Design review of an antibody Fv against a Bacillales acylphosphatase

Target acylphosphatase: MEKNEVAHVIVSGRVQGVGFRYHTQFLANQLHIRGWVRNNDDGSVEVMAEGEQKAMEKFIAGLKKGPSRFAKVTDVYIEYLPNQEHFKDFRVLY

Starting Fv: VH: QVQLVQSGAEVKKPGASVKVSCKASGYTFTNYYMNWVRQAPGQGLEWMGEINFNNDYKYYDEKFQGRVTMTRDTSISTAYMELSRLRSDDTAVYYCARYVNLFEEDEFYWGQGTTVTVSS VL: DIQMTQSPSFLSASVGDRVTITCRASQSIFELLAWYQQKPEKAPKRLIYKASFLESGVPSRFSGSGSGTEFTLTISSLQPEDFATYYCQQDLYGPETFGQGTKLEIK

Computed backbone of the complex, before any changes:
């Protein structure tokens, strides 16, 4: 059985109102990462991601880079979770 | 405007296979999932599985694992669902369904349904 | 798998009544719940997505609310054409799951 990784990611910085959620969804779809992204009340962007290890590495690198010069990622917290979630696709939440 | 048109009704005997097609017409986006859902007479809706139309990723409900095969031909915008080793309790209407979740907007489309009758 | 439990299974009401159907998920699905209407011998029609967003062309008497594990569909003034079976659906997790359905009969 091929094992997917599951990561809970918090992205901090100037990351809301700059297209970050749409960048994240686009990147996830390209890399076949499933999960979701939302804006937290504290100004951070929260991501749950599920996919193959190599795809996850590229996905997280893309999150650290951000969508454009108008976004500024200052910190990325990552926690890998032990269980598969079986997300259907990659969603943008409110 | 997207429309999903499915193949016609089928009558099969137990042990046979059926392959239902679902053609998307109108404008379609390339990175979406096609879902297959069935409904036995007088019963509720039962999700069977999905296939990503862009990258061929598939996920089947455990109940159908080993009997269902989902495929797609992107050149003609058509998805297929094949169910093998048919039993009488596979008699149902089979639907393809597609929705798109982009930029906080959803698009939703269902096919008209394909009746498959399995009888001895 | 996520179990979706609807209540009630059957509902009988008069034209003009306010009716409420509930749906409970066995674990949080955030706001990722859809409501469908199905009339006999027709494909299901989505009424509401993301718990509270009304699909284009759906009458404003339909509304949805809820998040996490508990959700409601409300019809504020029941019309004769609202006779149908209603399903909730989660599509965040595979396998997608539907509630068992609520058959709404008009008195």
């Amino acid at each position: 059985m091929e094992k997917n990784e599951v990561a809970h990611v918090i992205v901090s910085g100037r990351v809301q109102g700059v297209g970050f959620r749409y960048h994240t969804q686009f990147l996830a779809n390209q890399l076949h990462i499933r999960g979701w992204v939302r804006n937290n009340d504290d100004g951070s962007v929260e991501v749950m991601a599920e996919g193959e290890q190599k795809a996850m590495e590229k996905f997280i690198a893309g999150l650290k880079k951000g969508p454009s010069r108008f976004a500024k990622v200052t910190d990325v917290y990552i926690e890998y979770l032990p269980n598969q979630e079986h997300f259907k696709d990659f969603r943008v939440l409110y | 405007q997207v429309q999903l048109v499915q193949s016609g009704a089928e009558v099969k005997k137990p042990g046979a296979s059926v392959k239902v097609s679902c053609k998307a017409s109108g404008y379609t986006f390339t990175n979406y999932y096609m879902n297959w859902v069935r409904q036995a007479p007088g019963q509720g809706l039962e999700w069977m599985g999905e296939i990503n139309f862009n990258n061929d990723y598939k996920y089947y409900d455990e109940k159908f694992q080993g009997r269902v095969t989902m495929t797609r031909d992107t050149s003609i915008s058509t998805a297929y669902m094949e169910l093998s080793r048919l039993r009488s309790d596979d008699t149902a209407v089979y639907y393809c369904a597609r929705y798109v979740n982009l930029f906080e907007e959803d698009e939703f489309y269902w096919g008209q349904g394909t009746t498959v009758t399995v009888s001895s | 798998d996520i179990q979706m439990t609807q209540s009630p299974s059957f509902l009988s009401a008069s034209v003009g009544d306010r009716v409420t159907i509930t749906c409970r998920a066995s674990q949080s699905i955030f706001e990722l719940l859809a409501w469908y209407q199905q009339k006999p011998e027709k494909a299901p029609k989505r009424l509401i997505y993301k718990a509270s967003f009304l699909e284009s062309g759906v009458p404003s008497r339909f509304s949805g609310s809820g998040s996490g594990t508990e959700f409601t569909l409300t019809i504020s003034s029941l019309q004769p054409e609202d006779f149908a079976t209603y399903y909730c659906q989660q599509d965040l997790y595979g396998p997608e799951t539907f509630g068992q359905g609520t058959k709404l009969e008009i008195k």

Binder residues are marked HC (heavy chain) or LC (light chain) and numbered sequentially along each chain; unmarked residues are the target's. Every structure and outcome here was computed rather than measured.

The site centered on the target's loop and strand from Glu85 to Leu93. Lys88 formed salt bridges with HC Glu50 and LC Glu96, and Arg91 with LC Asp91. LC CDR3 made backbone hydrogen bonds to His86 and Lys88, while LC Phe30 lay against Trp36 and Leu93. The HC also reached Tyr22, Gln25 and His32. This design began as the current lead.

Round 1. With HC Tyr99His and Phe103Tyr and LC Asp91Gly and Leu92Lys in place, predicted binding was far worse. No reliable structure emerged, but removing Arg91's acidic partner and adding a lysine near Lys88 plausibly made the charges less complementary.

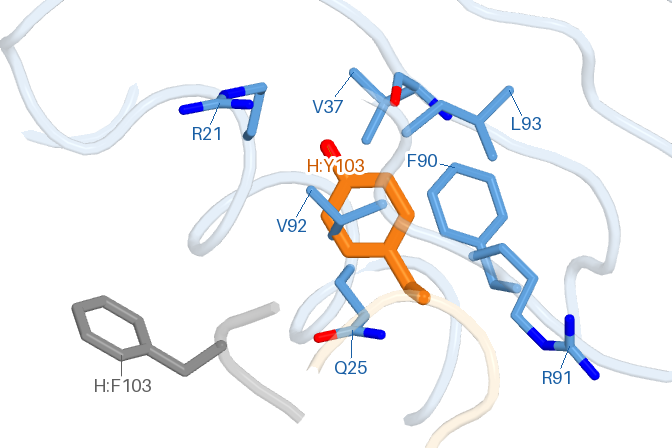
HC Phe103Tyr overlaid on the earlier pose, old side chain gray and new orange, with target residues including Gln25 and Val92 in blue. The close-ups each come from a single predicted structure, whose polar contacts are dashed; the text counts only contacts that most of the models share.

Round 2. After HC Asn35Trp and LC Tyr93Asn, computed affinity fell sharply, and the pose was uncertain. A bulky ring may not have fitted where HC Asn35 had hydrogen-bonded to Lys88, and the new asparagine offered Phe87 less surface than tyrosine.

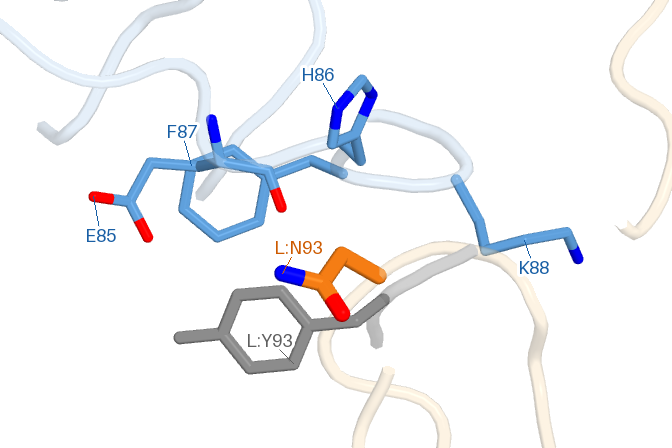
LC Tyr93Asn overlaid on the earlier pose, near Glu85 and Phe87.

Round 3. Introducing LC Tyr93Leu and Gly94Leu gave a large predicted improvement. LC Leu93 still rested against Glu85 and Phe87, so that contact needed no aromatic ring. LC Leu94 kept the backbone bond to His86 and added packing against Lys88, whose long hydrocarbon stem suits a nonpolar neighbor. HC Tyr99 also engaged Lys88 and Asp89, while HC Asn101 lost its backbone bond to Gln25. The extra packing may explain the gain, though neither edit was isolated. Both were carried forward in the current lead.

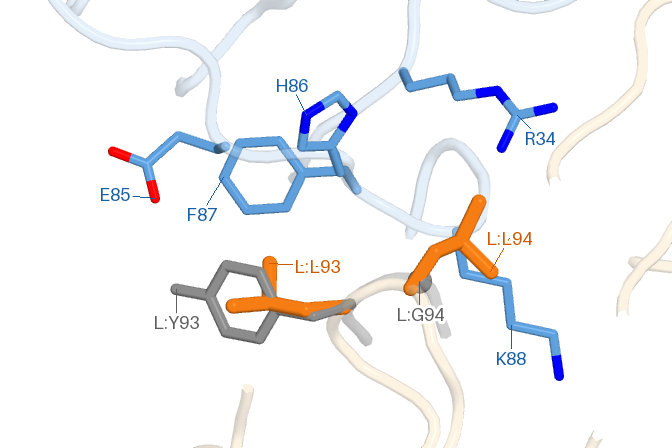
LC Tyr93Leu and Gly94Leu beside Glu85, His86, Phe87 and Lys88.

Round 4. LC Phe30Leu, Glu31Leu, Asp91Tyr and Leu92Met seemed strongly unfavorable to modelled binding. The tyrosine touched Arg91 but could not replace aspartate's salt bridges to Lys88 and Arg91. The leucines largely let go of Trp36, Leu93 and Tyr94, and methionine kept the backbone bond to Lys88 without the Phe87 packing.

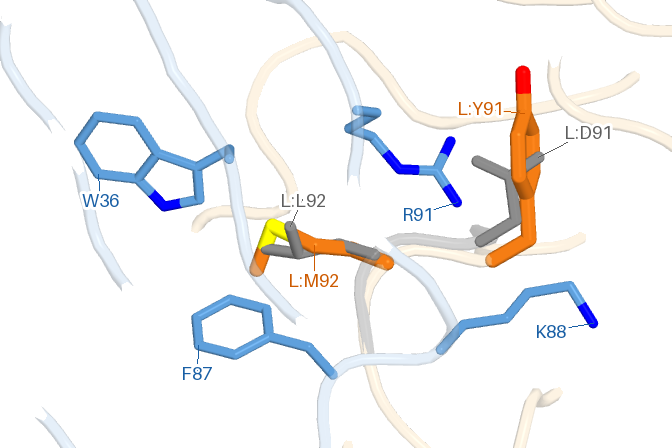
LC Leu92Met and Asp91Tyr near Phe87, Lys88 and Arg91.

Round 5. Put simply, HC Tyr33Ser and Tyr57Asp with LC Phe30Pro and Leu94Ala made the predicted grip much looser. The binder could not be placed reliably; shrinking the side chains that had covered Asp89, Trp36 and Lys88 was a possible cause.

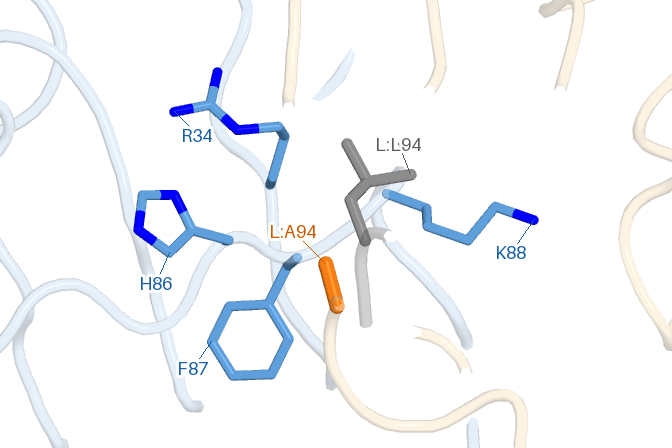
LC Leu94Ala near His86 and Lys88.

Round 6. For HC Asn101Asp and Phe103Gly with LC Phe30Pro and Leu94Trp, the computed verdict was highly detrimental. With no dependable pose, the suspects included two lost aromatic contacts, an acid beside Asp89 and crowding near Lys88.

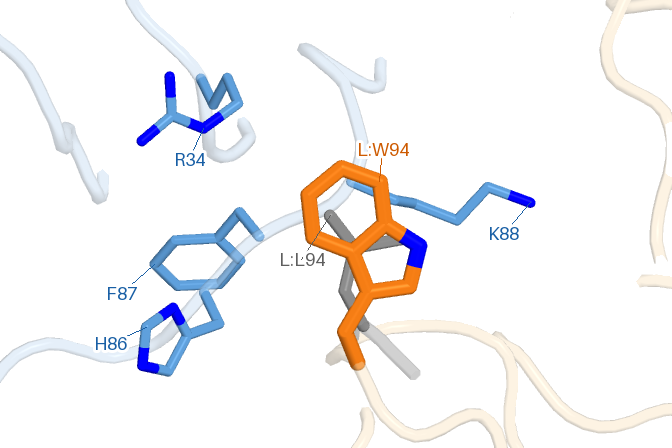
LC Leu94Trp near His86 and Lys88.

Round 7. With HC Tyr59Ile and LC Phe30Ile in place, the Fv was expected to bind far worse. LC Ile30 still met Trp36 and Leu93, but HC Ile59 no longer reached His86 as the longer tyrosine had. HC Asn101 also lost its bonds to Asp89 and Phe90.

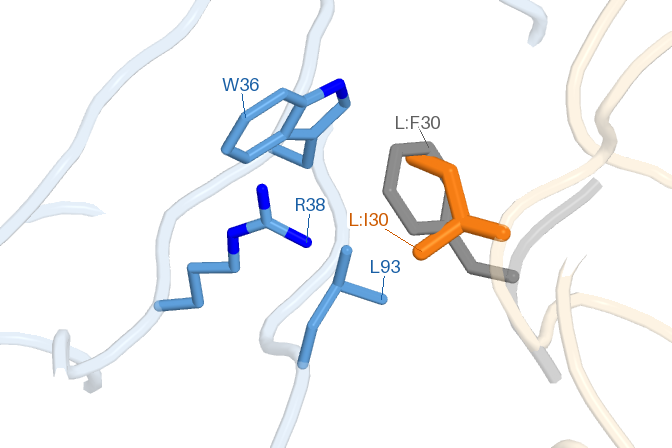
LC Phe30Ile near Trp36 and Leu93.

Round 8. After HC Tyr59Thr and Asn101Glu and LC Phe30Trp and Leu32Gln, predicted affinity dropped steeply. The structure was too uncertain to show why, although an acid again replaced Asp89's partner, and a polar glutamine replaced the leucine against Arg91 and Leu93.

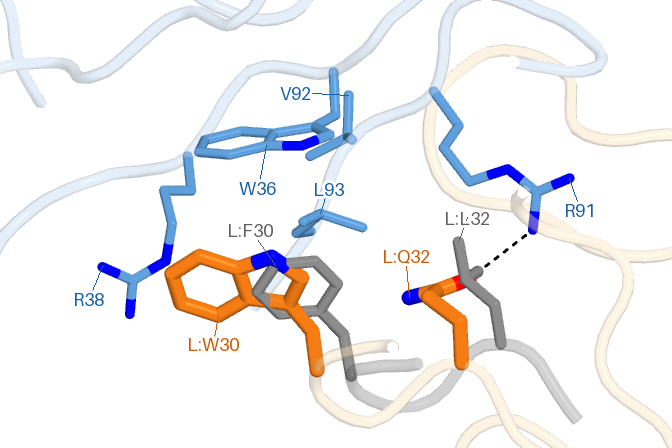
LC Phe30Trp and Leu32Gln near Trp36, Arg91 and Leu93.

Round 9. Introducing HC Asn101Ser and LC Phe30Ile brought a decline in modelled binding. The asparagine had hydrogen-bonded to Gln25, Asp89 and the Phe90 backbone; the shorter serine made only a backbone bond to Gln25. Isoleucine preserved the Trp36 and Leu93 contacts, but HC Asp106 lost its salt bridge to Arg91.

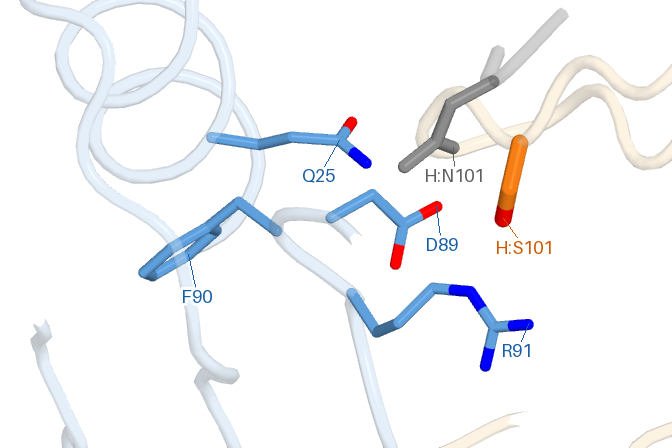
HC Asn101Ser near Gln25, Asp89 and Phe90.

Round 10. HC Tyr99His with LC Phe30Ile appeared unfavorable in the prediction. Histidine gained a hydrogen bond to Lys88 but gave up tyrosine's hold on Asp89, and HC Asn101 lost two bonds. Isoleucine again kept its contacts, yet its recurrence in poorer variants suggested that a flat ring suited Trp36 better.

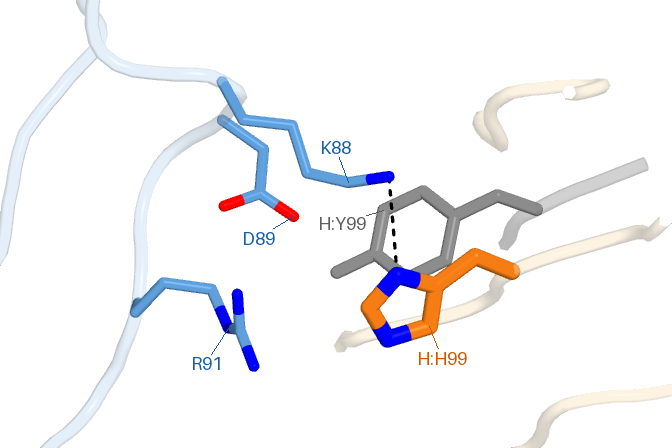
HC Tyr99His near Lys88 and Asp89.

Round 11. In short, HC Tyr99His and Glu104Pro were predicted to make the binder hold far less tightly. Histidine had no lasting contact, and proline met Arg91 where glutamate had met Tyr94. HC Tyr33 and Asn101 both released Asp89, suggesting that proline's constrained backbone had rearranged the loop.

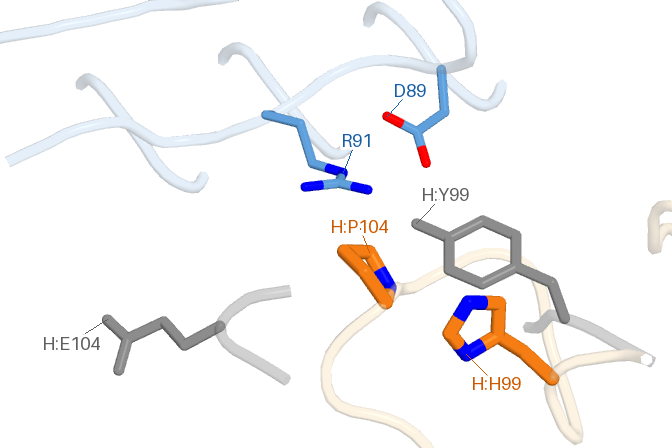
HC Glu104Pro and Tyr99His near Asp89 and Arg91, with the old binder overlaid on the new pose.

Round 12. HC Asn55Ser, Asn101Ser, Phe103Gly and Glu104Pro were computed to be severely detrimental. The His32 hydrogen bond disappeared, as did packing against Arg21, Tyr22, Val92 and Tyr94. The new HC Ser101 and Gly103 only grazed the target.

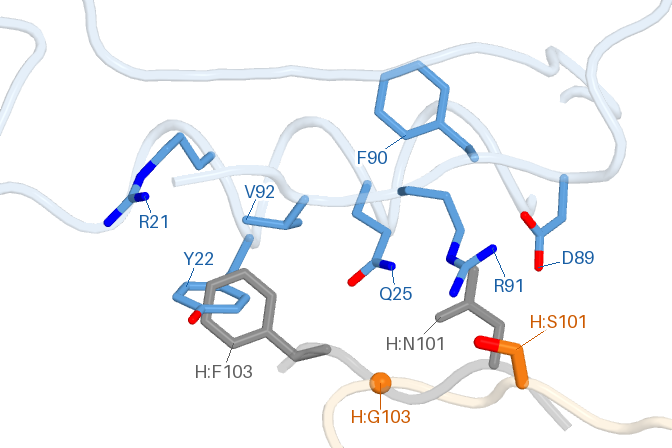
HC Asn101Ser and Phe103Gly near Tyr22, Gln25 and Arg91.

Round 13. With HC Asn55Thr and Tyr99His in place, predicted binding was about the same. Threonine only brushed His32, and histidine again exchanged Asp89 for a bond to Lys88. New contacts from HC Tyr33 to the Lys88 backbone and HC Asn101 to Arg91 may have offset the losses. The round 3 design remained the current lead.

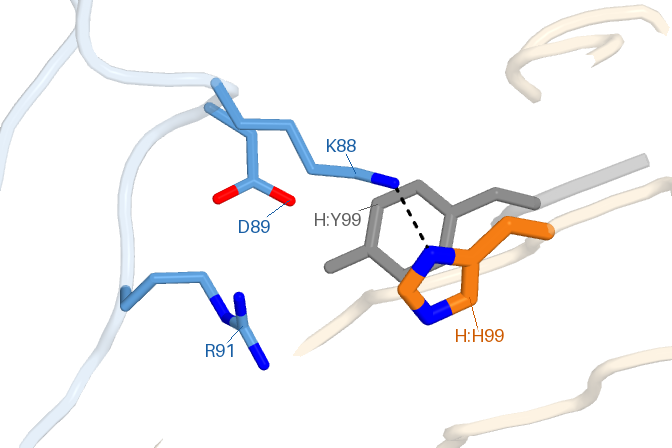
HC Tyr99His near Lys88, Asp89 and Arg91.

Round 14. After HC Asn55Thr and Asn101Ser, the binder showed a loss in computed affinity. Threonine lay against His32 without asparagine's hydrogen bond, and serine made only glancing contacts, so lost polar bonding was the likely cost.

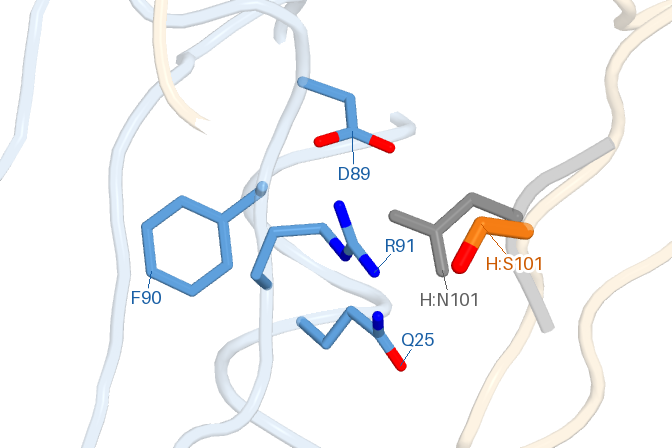
HC Asn101Ser near Gln25, Asp89 and Arg91.

Round 15. Introducing HC Phe103Ile with LC Leu32Phe, Leu92Phe and Leu94Gly produced a large predicted decline and no trustworthy pose. Glycine removed the side chain that had covered Lys88, and the two new rings may have been too large for their sites.

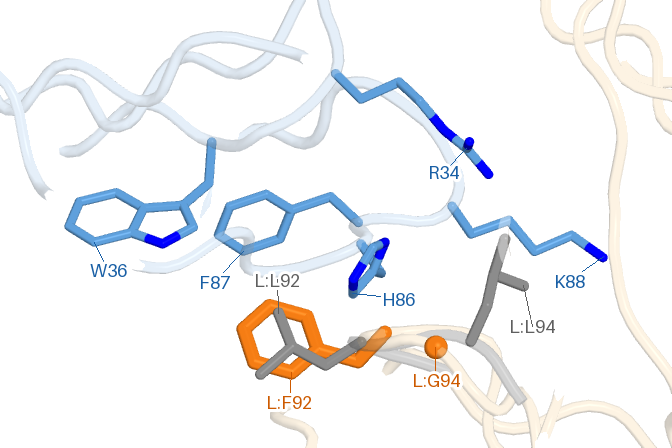
LC Leu92Phe and Leu94Gly near His86, Phe87 and Lys88.

Round 16. HC Tyr33Ser, Tyr99His, Asn101Ser and Phe103Gly together seemed favorable to modelled binding. HC Ser101 now packed against and hydrogen-bonded to Arg91, and both it and HC Gly103 made backbone bonds to Gln25. HC His99 stayed against Lys88, although the edited positions gave up Asp89 and the packing around Tyr22. Smaller side chains may have let the loop settle differently. Each edit had appeared in a poorer variant, so the benefit seemed to depend on the combination. All four joined the current lead.

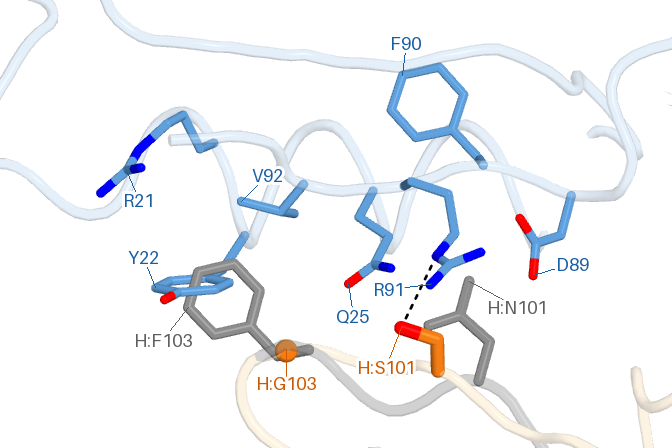
HC Asn101Ser and Phe103Gly near Gln25, Asp89 and Arg91.

Round 17. Put simply, HC Tyr57Met and Gly103Ile with LC Asp91Gly and Leu92Ile greatly weakened predicted binding. No reliable structure showed the cause, but a salt bridge to Arg91 was again removed, and isoleucine may have obstructed the loop's approach to Gln25.

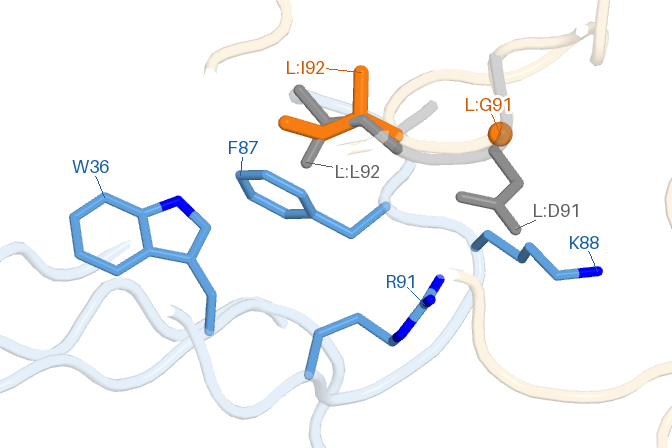
LC Leu92Ile and Asp91Gly overlaid on the earlier pose, near Phe87, Lys88 and Arg91.

The best design came from round 16 and was predicted to bind far better than the start, with a confidently modelled interface. It carried HC Tyr33Ser, Tyr99His, Asn101Ser and Phe103Gly, plus LC Tyr93Leu and Gly94Leu.

Final Fv: VH: QVQLVQSGAEVKKPGASVKVSCKASGYTFTNYSMNWVRQAPGQGLEWMGEINFNNDYKYYDEKFQGRVTMTRDTSISTAYMELSRLRSDDTAVYYCARHVSLGEEDEFYWGQGTTVTVSS VL: DIQMTQSPSFLSASVGDRVTITCRASQSIFELLAWYQQKPEKAPKRLIYKASFLESGVPSRFSGSGSGTEFTLTISSLQPEDFATYYCQQDLLLPETFGQGTKLEIK

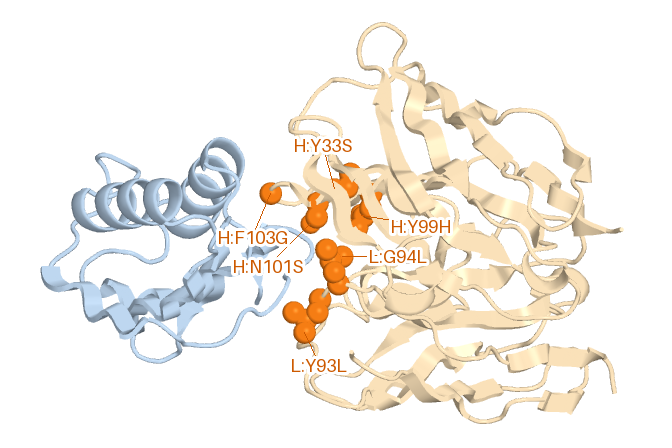
The final complex, target pale blue and binder pale orange, with side chains changed from the start as orange spheres.

Overall, the predictions favored surrounding Lys88 and Arg91 with acids for their charged tips (LC Asp91, LC Glu96, HC Asp106) and with close packing (LC Leu32, LC Leu94, HC His99). They favored leucines at LC 92 to 94, with backbone bonds to His86 and Lys88, and aromatic rings at LC 30 against Trp36 and Leu93 and at HC 59 against His86. HC Asn55 and Tyr57 held the edge at His32 and Arg34. Small residues at HC 101 and 103 suited Gln25 and Arg91, but came out ahead only alongside HC Ser33 and His99.

The predictions disfavored variants that replaced LC Asp91, Leu92 or Phe30, moved away from leucine at LC 94, or put an acid at HC 101 or proline at HC 104. Because every round combined edits, these preferences for single positions remained inferences.